Researcher: The target is a barstar (barnase inhibitor) domain-containing protein from Streptomyces: MTSPVQLPELPDDGLSGIFDGTVPPGVYRVPSVGPEALLQAQAENWQAAVLDLGGVTDKAGFLDACASGLELPDWFGRNWDALADCLTDLSWWGEPNGYLVLTSGWPDFERAAPEAAEHAAGVFAAAVGYWAVRDAPLATLLG

The starting binder is a nanobody, numbered sequentially along its chain: QVQLQESGGGLVQAGGSLRLSCAASGNTSLLREMGWYRQAPGKEREFVAAILLTGRTYYADSVKGRFTISRDNAKNTVYLQMNSLKPEDTAVYYCASGPYHYWGQGTQVTVSS

The two are predicted to dock like this:
Amino acid sequence: MTSPVQLPELPDDGLSGIFDGTVPPGVYRVPSVGPEALLQAQAENWQAAVLDLGGVTDKAGFLDACASGLELPDWFGRNWDALADCLTDLSWWGEPNGYLVLTSGWPDFERAAPEAAEHAAGVFAAAVGYWAVRDAPLATLLG
Amino acid sequence: QVQLQESGGGLVQAGGSLRLSCAASGNTSLLREMGWYRQAPGKEREFVAAILLTGRTYYADSVKGRFTISRDNAKNTVYLQMNSLKPEDTAVYYCASGPYHYWGQGTQVTVSS
């Protein structure tokens, strides 16, 4: 039985700490996602992707945004288990120093589809845990 | 870098069976998901089956119940058992790893009616 996950806020200047390891990998709320995150990820040899959740109001829309934003493989079946499988594989992203998933529009999505948002956060948290004991961490920033 | 080599293709009558193999060599510590794709003349390459390191499998709807993907991680080899073959299964079958990163050269499967 899974309880709702209370998500921490990323501290100011915490993005640099994600890359250098001084902020633990995790699922964090952020005020917004800007182009600086992608530029810094590229400079740090992290693979980053942005999920555009603008106008997304349900599970199906969220999973569609994942398919395009994460460039998910052809076998992705648009369900939570398949998303979890994809997030614990990531072989199509090469071998970066780490993986970064960013969202745009998370507060509106969470308000519109709170149960889907809770499931999504749980899937992200499980994937973070999977990578935490491996050579490349995963972090997720929900903005 | 990883090299993939398919084998086991050929000509078979409708209703018959074939087993494809895909042997991986090189830096096999990079292998995670492995899968099979196919391309018929004049058509786009399409997904057939995938198997993850965990053993979880995925299939295209057109092959569910007839095809079985499996892997032997000790041998770095992935298999596709194809049963109840139909002429529509005729294609070049490609083995792939990290769906867009490493591809084999393909093996021809021809199913005659």
């Amino acid at each position: 039985m899974t309880s709702p996950v209370q998500l921490p806020e990323l501290p100011d200047d915490g993005l640099s700490g994600i890359f250098d390891g001084t902020v633990p990998p995790g699922v964090y709320r952020v005020p917004s996602v800007g182009p600086e995150a992608l530029l810094q990820a590229q400079a740090e040899n992290w693979q980053a992707a942005v999920l555009d959740l603008g106008g997304v109001t349900d599970k199906a829309g969220f999973l569609d945004a994942c398919a395009s934003g994460l460039e998910l493989p052809d076998w992705f079946g648009r369900n939570w288990d398949a998303l979890a499988d994809c997030l614990t594989d990531l072989s199509w992203w090469g071998e970066p120093n780490g993986y970064l998933v960013l969202t745009s529009g998370w507060p509106d999505f969470e308000r519109a589809a709170p149960e889907a948002a809770e499931h999504a956060a749980g899937v992200f948290a499980a994937a973070v845990g999977y990578w935490a004991v491996r050579d490349a961490p995963l972090a997720t920033l929900l903005g | 870098q990883v090299q993939l080599q398919e084998s086991g293709g050929g000509l078979v009558q409708a209703g018959g069976s074939l087993r494809l193999s895909c042997a991986a060599s090189g830096n096999t510590s990079l292998l995670r998901e492995m899968g099979w794709y196919r391309q018929a003349p004049g058509k786009e390459r399409e997904f057939v089956a995938a198997i993850l390191l965990t053993g979880r499998t995925y299939y295209a709807d057109s092959v569910k119940g007839r095809f079985t993907i499996s892997r032997d991680n000790a041998k770095n080899t992935v298999y596709l058992q194809m049963n109840s073959l139909k002429p529509e299964d005729t294609a070049v079958y490609y083995c792939a790893s990290g769906p867009y990163h490493y591809w084999g050269q393909g093996t021809q499967v021809t199913v005659s009616s």

Where does it sit?

Modeller: On target helices and loops bearing Trp75, Trp92 and the acidic Asp74, Asp85, Asp89 and Glu95. Every structure and outcome here is computed rather than measured.

Researcher: How does His101Arg, in CDR3, alter the interaction?

Modeller: The predicted interaction is enhanced. Histidine rests against the target's Trp92. Arginine keeps that contact, reaches Gly94 and forms a salt bridge with Glu95. Its long reach and flat, charged tip plausibly suit an aromatic ring with an acid nearby. This mutant becomes the current lead.

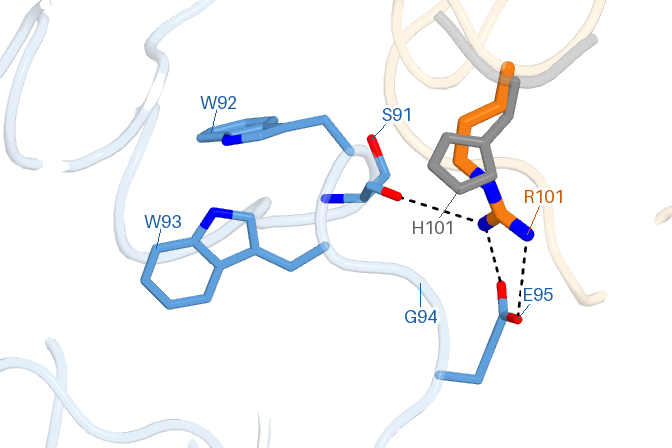
His101Arg near the target's Trp92, Gly94 and Glu95, with the old side chain gray, the new one orange and target residues blue. These views use one predicted model apiece and draw its polar contacts as dashes; the text follows the consensus of the predictions, so the two can differ.

Researcher: Is Leu30Ile, in CDR1, an upgrade?

Modeller: Yes, a predicted upgrade, and it is carried forward. Both isomers lie against the target's Glu95, so the contacts don't explain the gain.

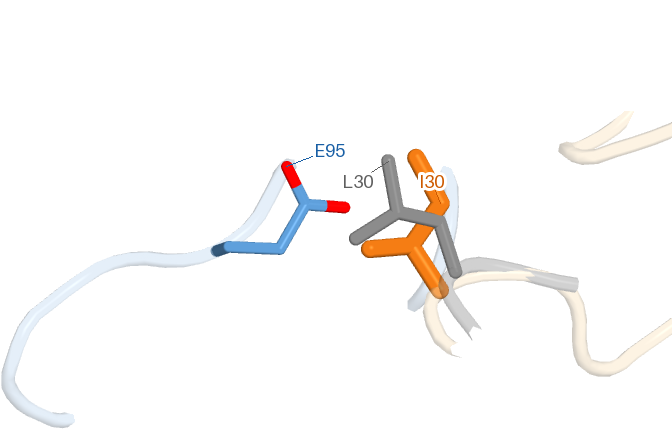
Leu30Ile beside the target's Glu95.

Researcher: Which way does affinity move with Gly98Val, in CDR3?

Modeller: Sharply downward, in the prediction. Glycine only grazes the target's Ser91 and Trp92, and with valine no reliable complex emerges. Branching right next to the backbone may crowd or distort the loop.

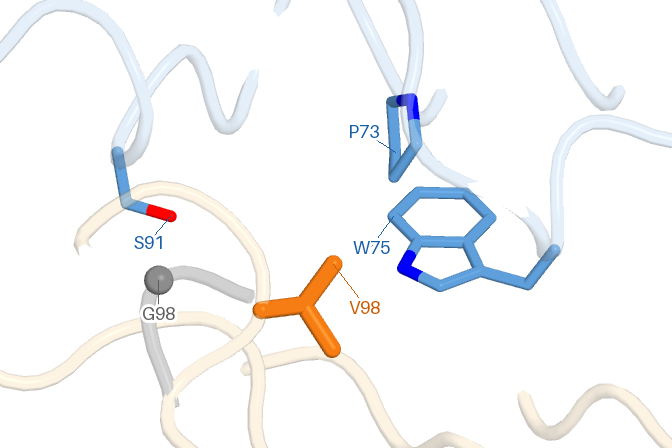
Gly98Val overlaid on the earlier design's pose, with the target's Pro73, Trp75 and Ser91.

Researcher: Is the effect of Tyr100Lys, also in CDR3, positive, negative or null?

Modeller: Positive for computed affinity. Tyrosine touches and hydrogen-bonds to the target's Asp74. Lysine makes a salt bridge instead, and the binder's framework Tyr37 gains a hydrogen bond to the same aspartate. That acid seems well served by a charged partner and a second donor. The edit joins the current lead.

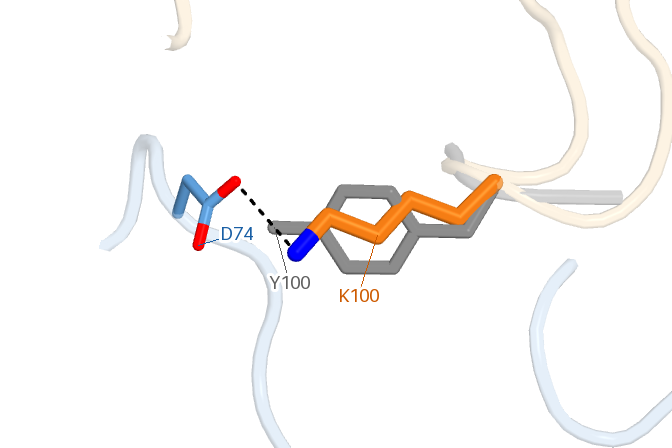
Tyr100Lys beside the target's Asp74.

Researcher: If Leu52Asp were made in CDR2, would binding suffer?

Modeller: Yes, predicted binding would suffer badly. Leucine sits against the target's Trp75 and Asp85, whereas the mutant has no dependable placement. Aspartate probably removes nonpolar cover from the ring while putting one negative charge beside another.

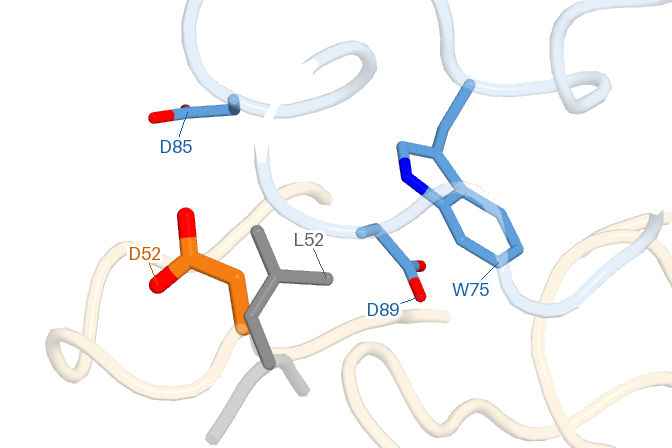
Leu52Asp with the target's Trp75, Asp85 and Asp89.

Researcher: Consider Ala50Leu, in CDR2. Does it raise, lower or preserve binding?

Modeller: It lowers modelled binding greatly. Alanine's methyl group meets the target's Trp75, and leucine leaves the docking uncertain. There may be too little room for it beside the ring.

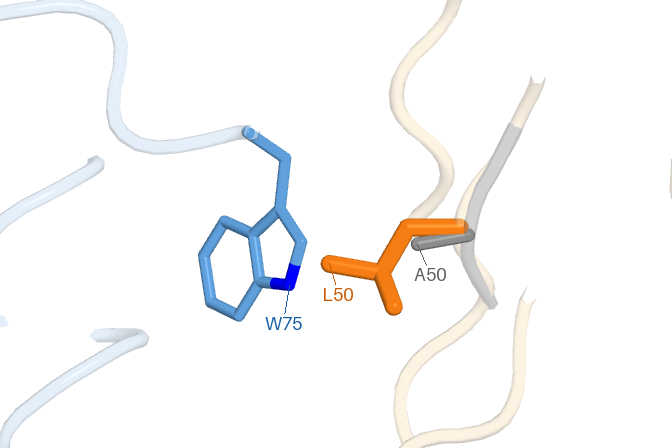
Ala50Leu overlaid on the earlier design's pose, with the target's Trp75.

Researcher: How does Ala50Val alter the interaction?

Modeller: The predicted interaction is diminished, though less than with leucine. Valine still touches the target's Trp75, but the binder's Glu33 loses that ring and settles against Asp89. The binder's Tyr37 also loses its bond to Asp74, and its Pro99 loses a contact with Trp92. The size trend suggests a tight space, so alanine stays.

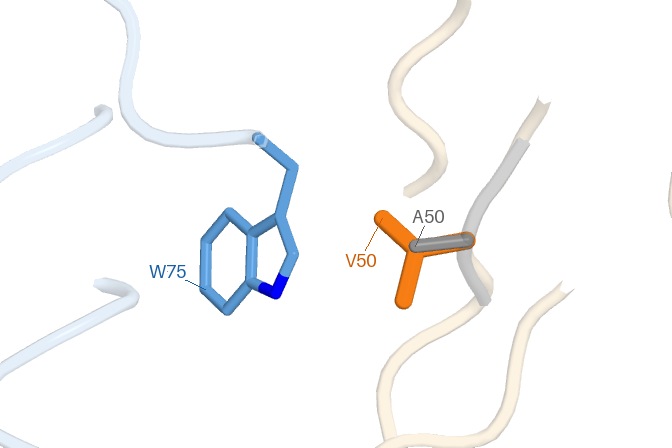
Ala50Val beside the target's Trp75.

Researcher: Is Tyr58Lys, in CDR2, an upgrade?

Modeller: No, a large predicted downgrade. Tyrosine lies against the target's Trp75 and Asp85 and hydrogen-bonds to the latter. Lysine still touches Trp75 and forms a salt bridge with Asp85, but two hydrogen bonds disappear elsewhere: binder Tyr37 to Asp74, and binder Arg101 to the Ser91 backbone. A flexible charge apparently cannot replace the rigid ring and its hydroxyl.

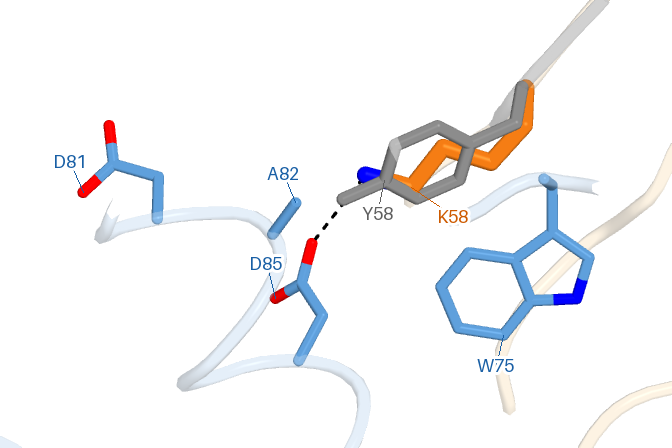
Tyr58Lys with the target's Trp75, Asp81, Ala82 and Asp85.

Researcher: Which way does affinity move with Arg32Glu, in CDR1?

Modeller: Steeply downward, as modelled. Arginine hydrogen-bonds to the target's Tyr99 and Asp89 backbone, and leans on Asp89, Ser91 and Trp131. Glutamate yields no trustworthy pose. It is shorter, cannot donate those bonds and is probably repelled by this acidic surface.

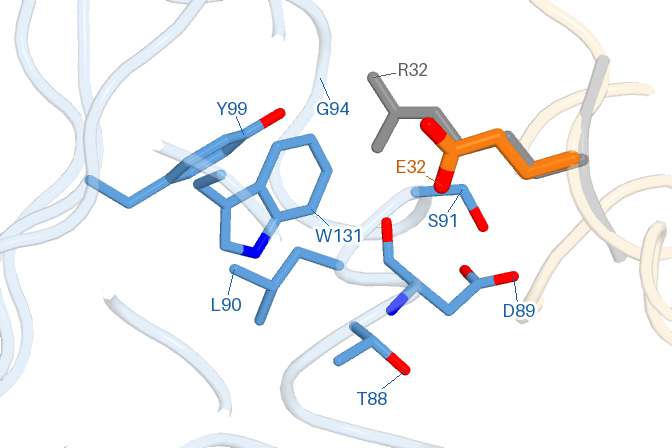
Arg32Glu overlaid on the earlier design's pose, with the target's Asp89, Ser91, Tyr99 and Trp131.

Researcher: Is the effect of Glu33Trp, next door, positive, negative or null?

Modeller: Strongly negative for predicted affinity. Glutamate lies along the target's Trp75 and has a backbone hydrogen bond with Asp89. With tryptophan, no convincing arrangement appears, perhaps because the bulky ring cannot fill the same space.

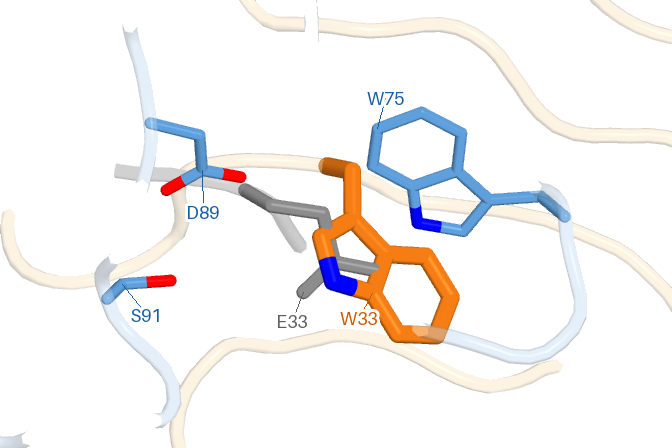
Glu33Trp with the target's Trp75, Asp89 and Ser91.

Researcher: If Gly98Asn were made, would binding suffer?

Modeller: No, predicted binding would improve. Asparagine makes a real contact with the target's Ser91, which glycine merely brushes. The binder's Glu33 gains a hydrogen bond to Trp75, although its Arg101 gives up the one to the Ser91 backbone. Unlike valine, asparagine is unbranched at its first side-chain carbon, which may let it fit the loop. This mutant is now the current lead.

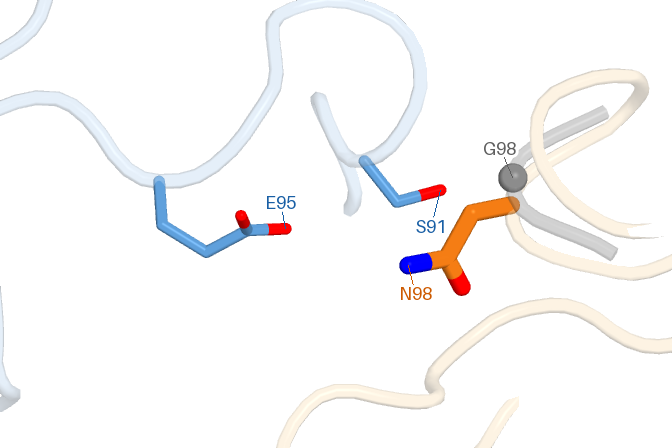
Gly98Asn with the target's Ser91 and Glu95.

Researcher: Consider Arg101Lys. Does it raise, lower or preserve binding?

Modeller: It lowers computed binding markedly. In the current lead, arginine rests on the target's Trp92, without its earlier salt bridge. Lysine holds no lasting contact. The binder also loses its Glu33 bond to Trp75, its Tyr37 bond to Asp74 and its Pro99 contact with Trp92. Charge alone seems insufficient: histidine and arginine both have flat groups to lay against tryptophan, and lysine has none.

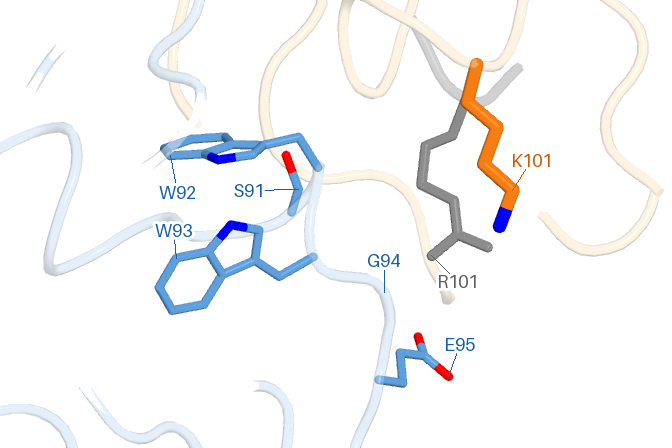
Arg101Lys with the target's Ser91, Trp92 and Glu95.

Researcher: How does Pro99Thr, in CDR3, alter the interaction?

Modeller: The modelled interaction is diminished. Both residues touch the target's Pro73 and Trp92, but the hydrogen bonds from binder Glu33 to Trp75 and binder Tyr37 to Asp74 are lost. Proline's rigidity may hold the loop in a shape that supports those other contacts.

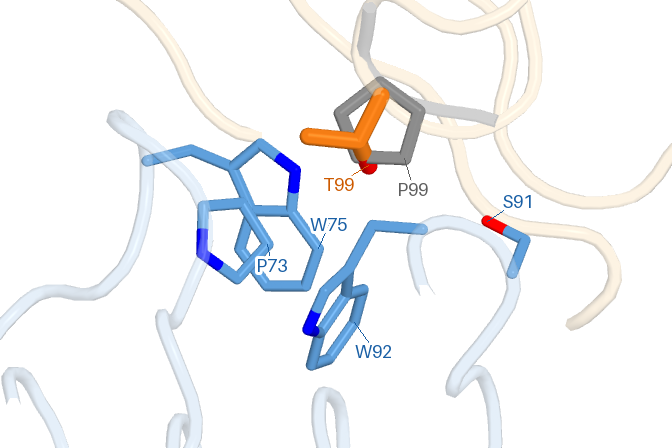
Pro99Thr with the target's Pro73, Trp75, Ser91 and Trp92.

Researcher: Is Glu33Asn an upgrade?

Modeller: No, a substantial predicted downgrade. Asparagine hydrogen-bonds to the target's Asp89 and Ser91, but abandons Trp75, which glutamate both touches and bonds to. Even on an acidic target, glutamate's length and hydrogen-bond acceptors seem to suit this spot.

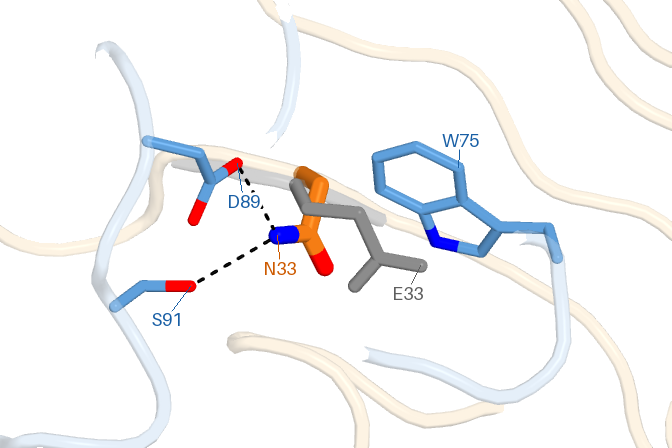
Glu33Asn with the target's Trp75, Asp89 and Ser91.

Researcher: Which way does affinity move with Asn98Thr?

Modeller: Far downward, by prediction. Asparagine sits against the target's Ser91, while the threonine mutant cannot be placed with confidence. Threonine is polar too, but branches like valine, which points to shape as the problem.

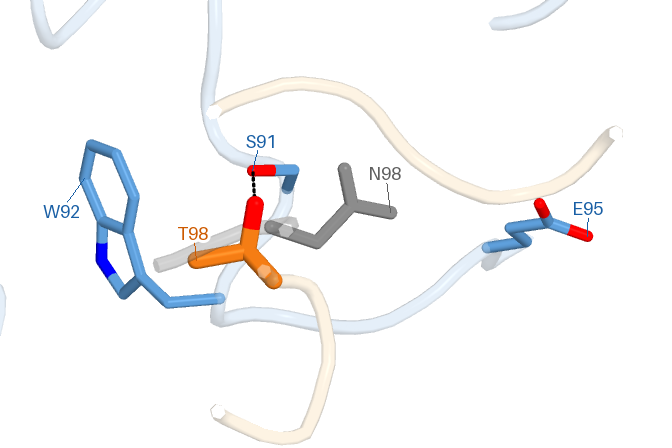
Asn98Thr with the target's Ser91, Trp92 and Glu95.

Researcher: Is the effect of Asn98Ile positive, negative or null?

Modeller: Heavily negative for expected affinity. No credible pose replaces the one with asparagine against the target's Ser91. Isoleucine, threonine and valine all branch at the beta carbon, next to the backbone, and this position appears not to tolerate that.

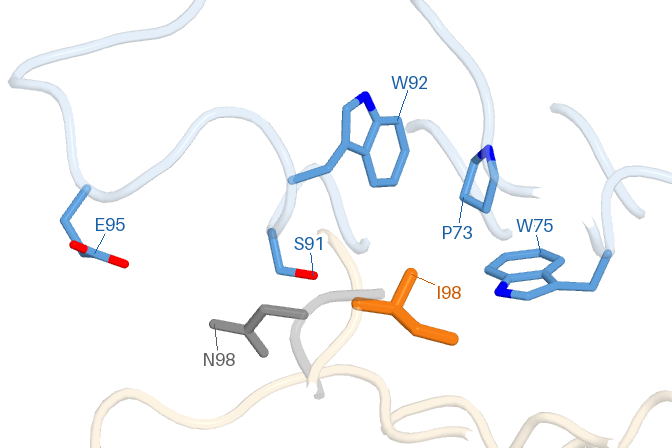
Asn98Ile overlaid on the earlier design's pose, with the target's Trp75, Ser91 and Trp92.

Researcher: Which design comes out best overall?

Modeller: The one carrying His101Arg, Leu30Ile, Tyr100Lys and Gly98Asn. It is predicted to bind far better than the start, with a confidently modelled interface: QVQLQESGGGLVQAGGSLRLSCAASGNTSILREMGWYRQAPGKEREFVAAILLTGRTYYADSVKGRFTISRDNAKNTVYLQMNSLKPEDTAVYYCASNPKRYWGQGTQVTVSS

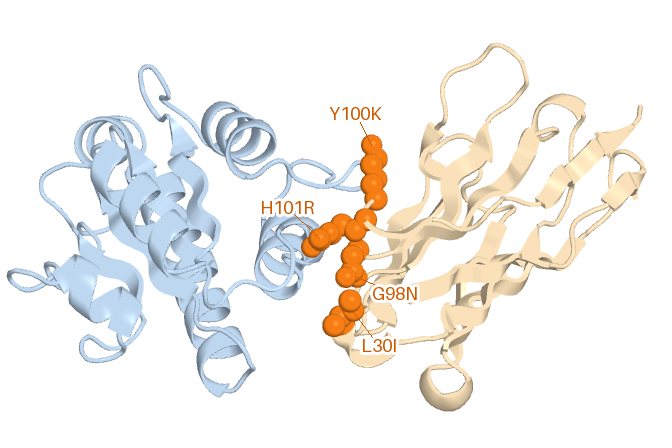
The whole final complex, with the target pale blue, the binder pale orange and side chains that differ from the start as orange spheres.

Researcher: What does this target want from a binder?

Modeller: The predictions favor a close fit around the target's Trp75, using a small Ala50, a nonpolar Leu52, an aromatic Tyr58 and a hydrogen-bonding Glu33, alongside the untested framework Phe47. They favor binder donors and positive charges at particular spots: Lys100 and Tyr37 at the target's Asp74, Arg32 by Asp89, and the untested Arg56 at Asp85. In CDR3 they prefer Asn98 against Ser91, with rigid Pro99 and flat-tipped Arg101 against Trp92. At binder position 30, isoleucine beats leucine.

On the binder, they disfavor extra bulk at 50, beta branching at 98, acids at 32 or 52, and a much larger or shorter residue at 33. Nor do they reward positive charge everywhere: lysine helps at 100, but is a poor substitute for the flat side chains at 58 and 101.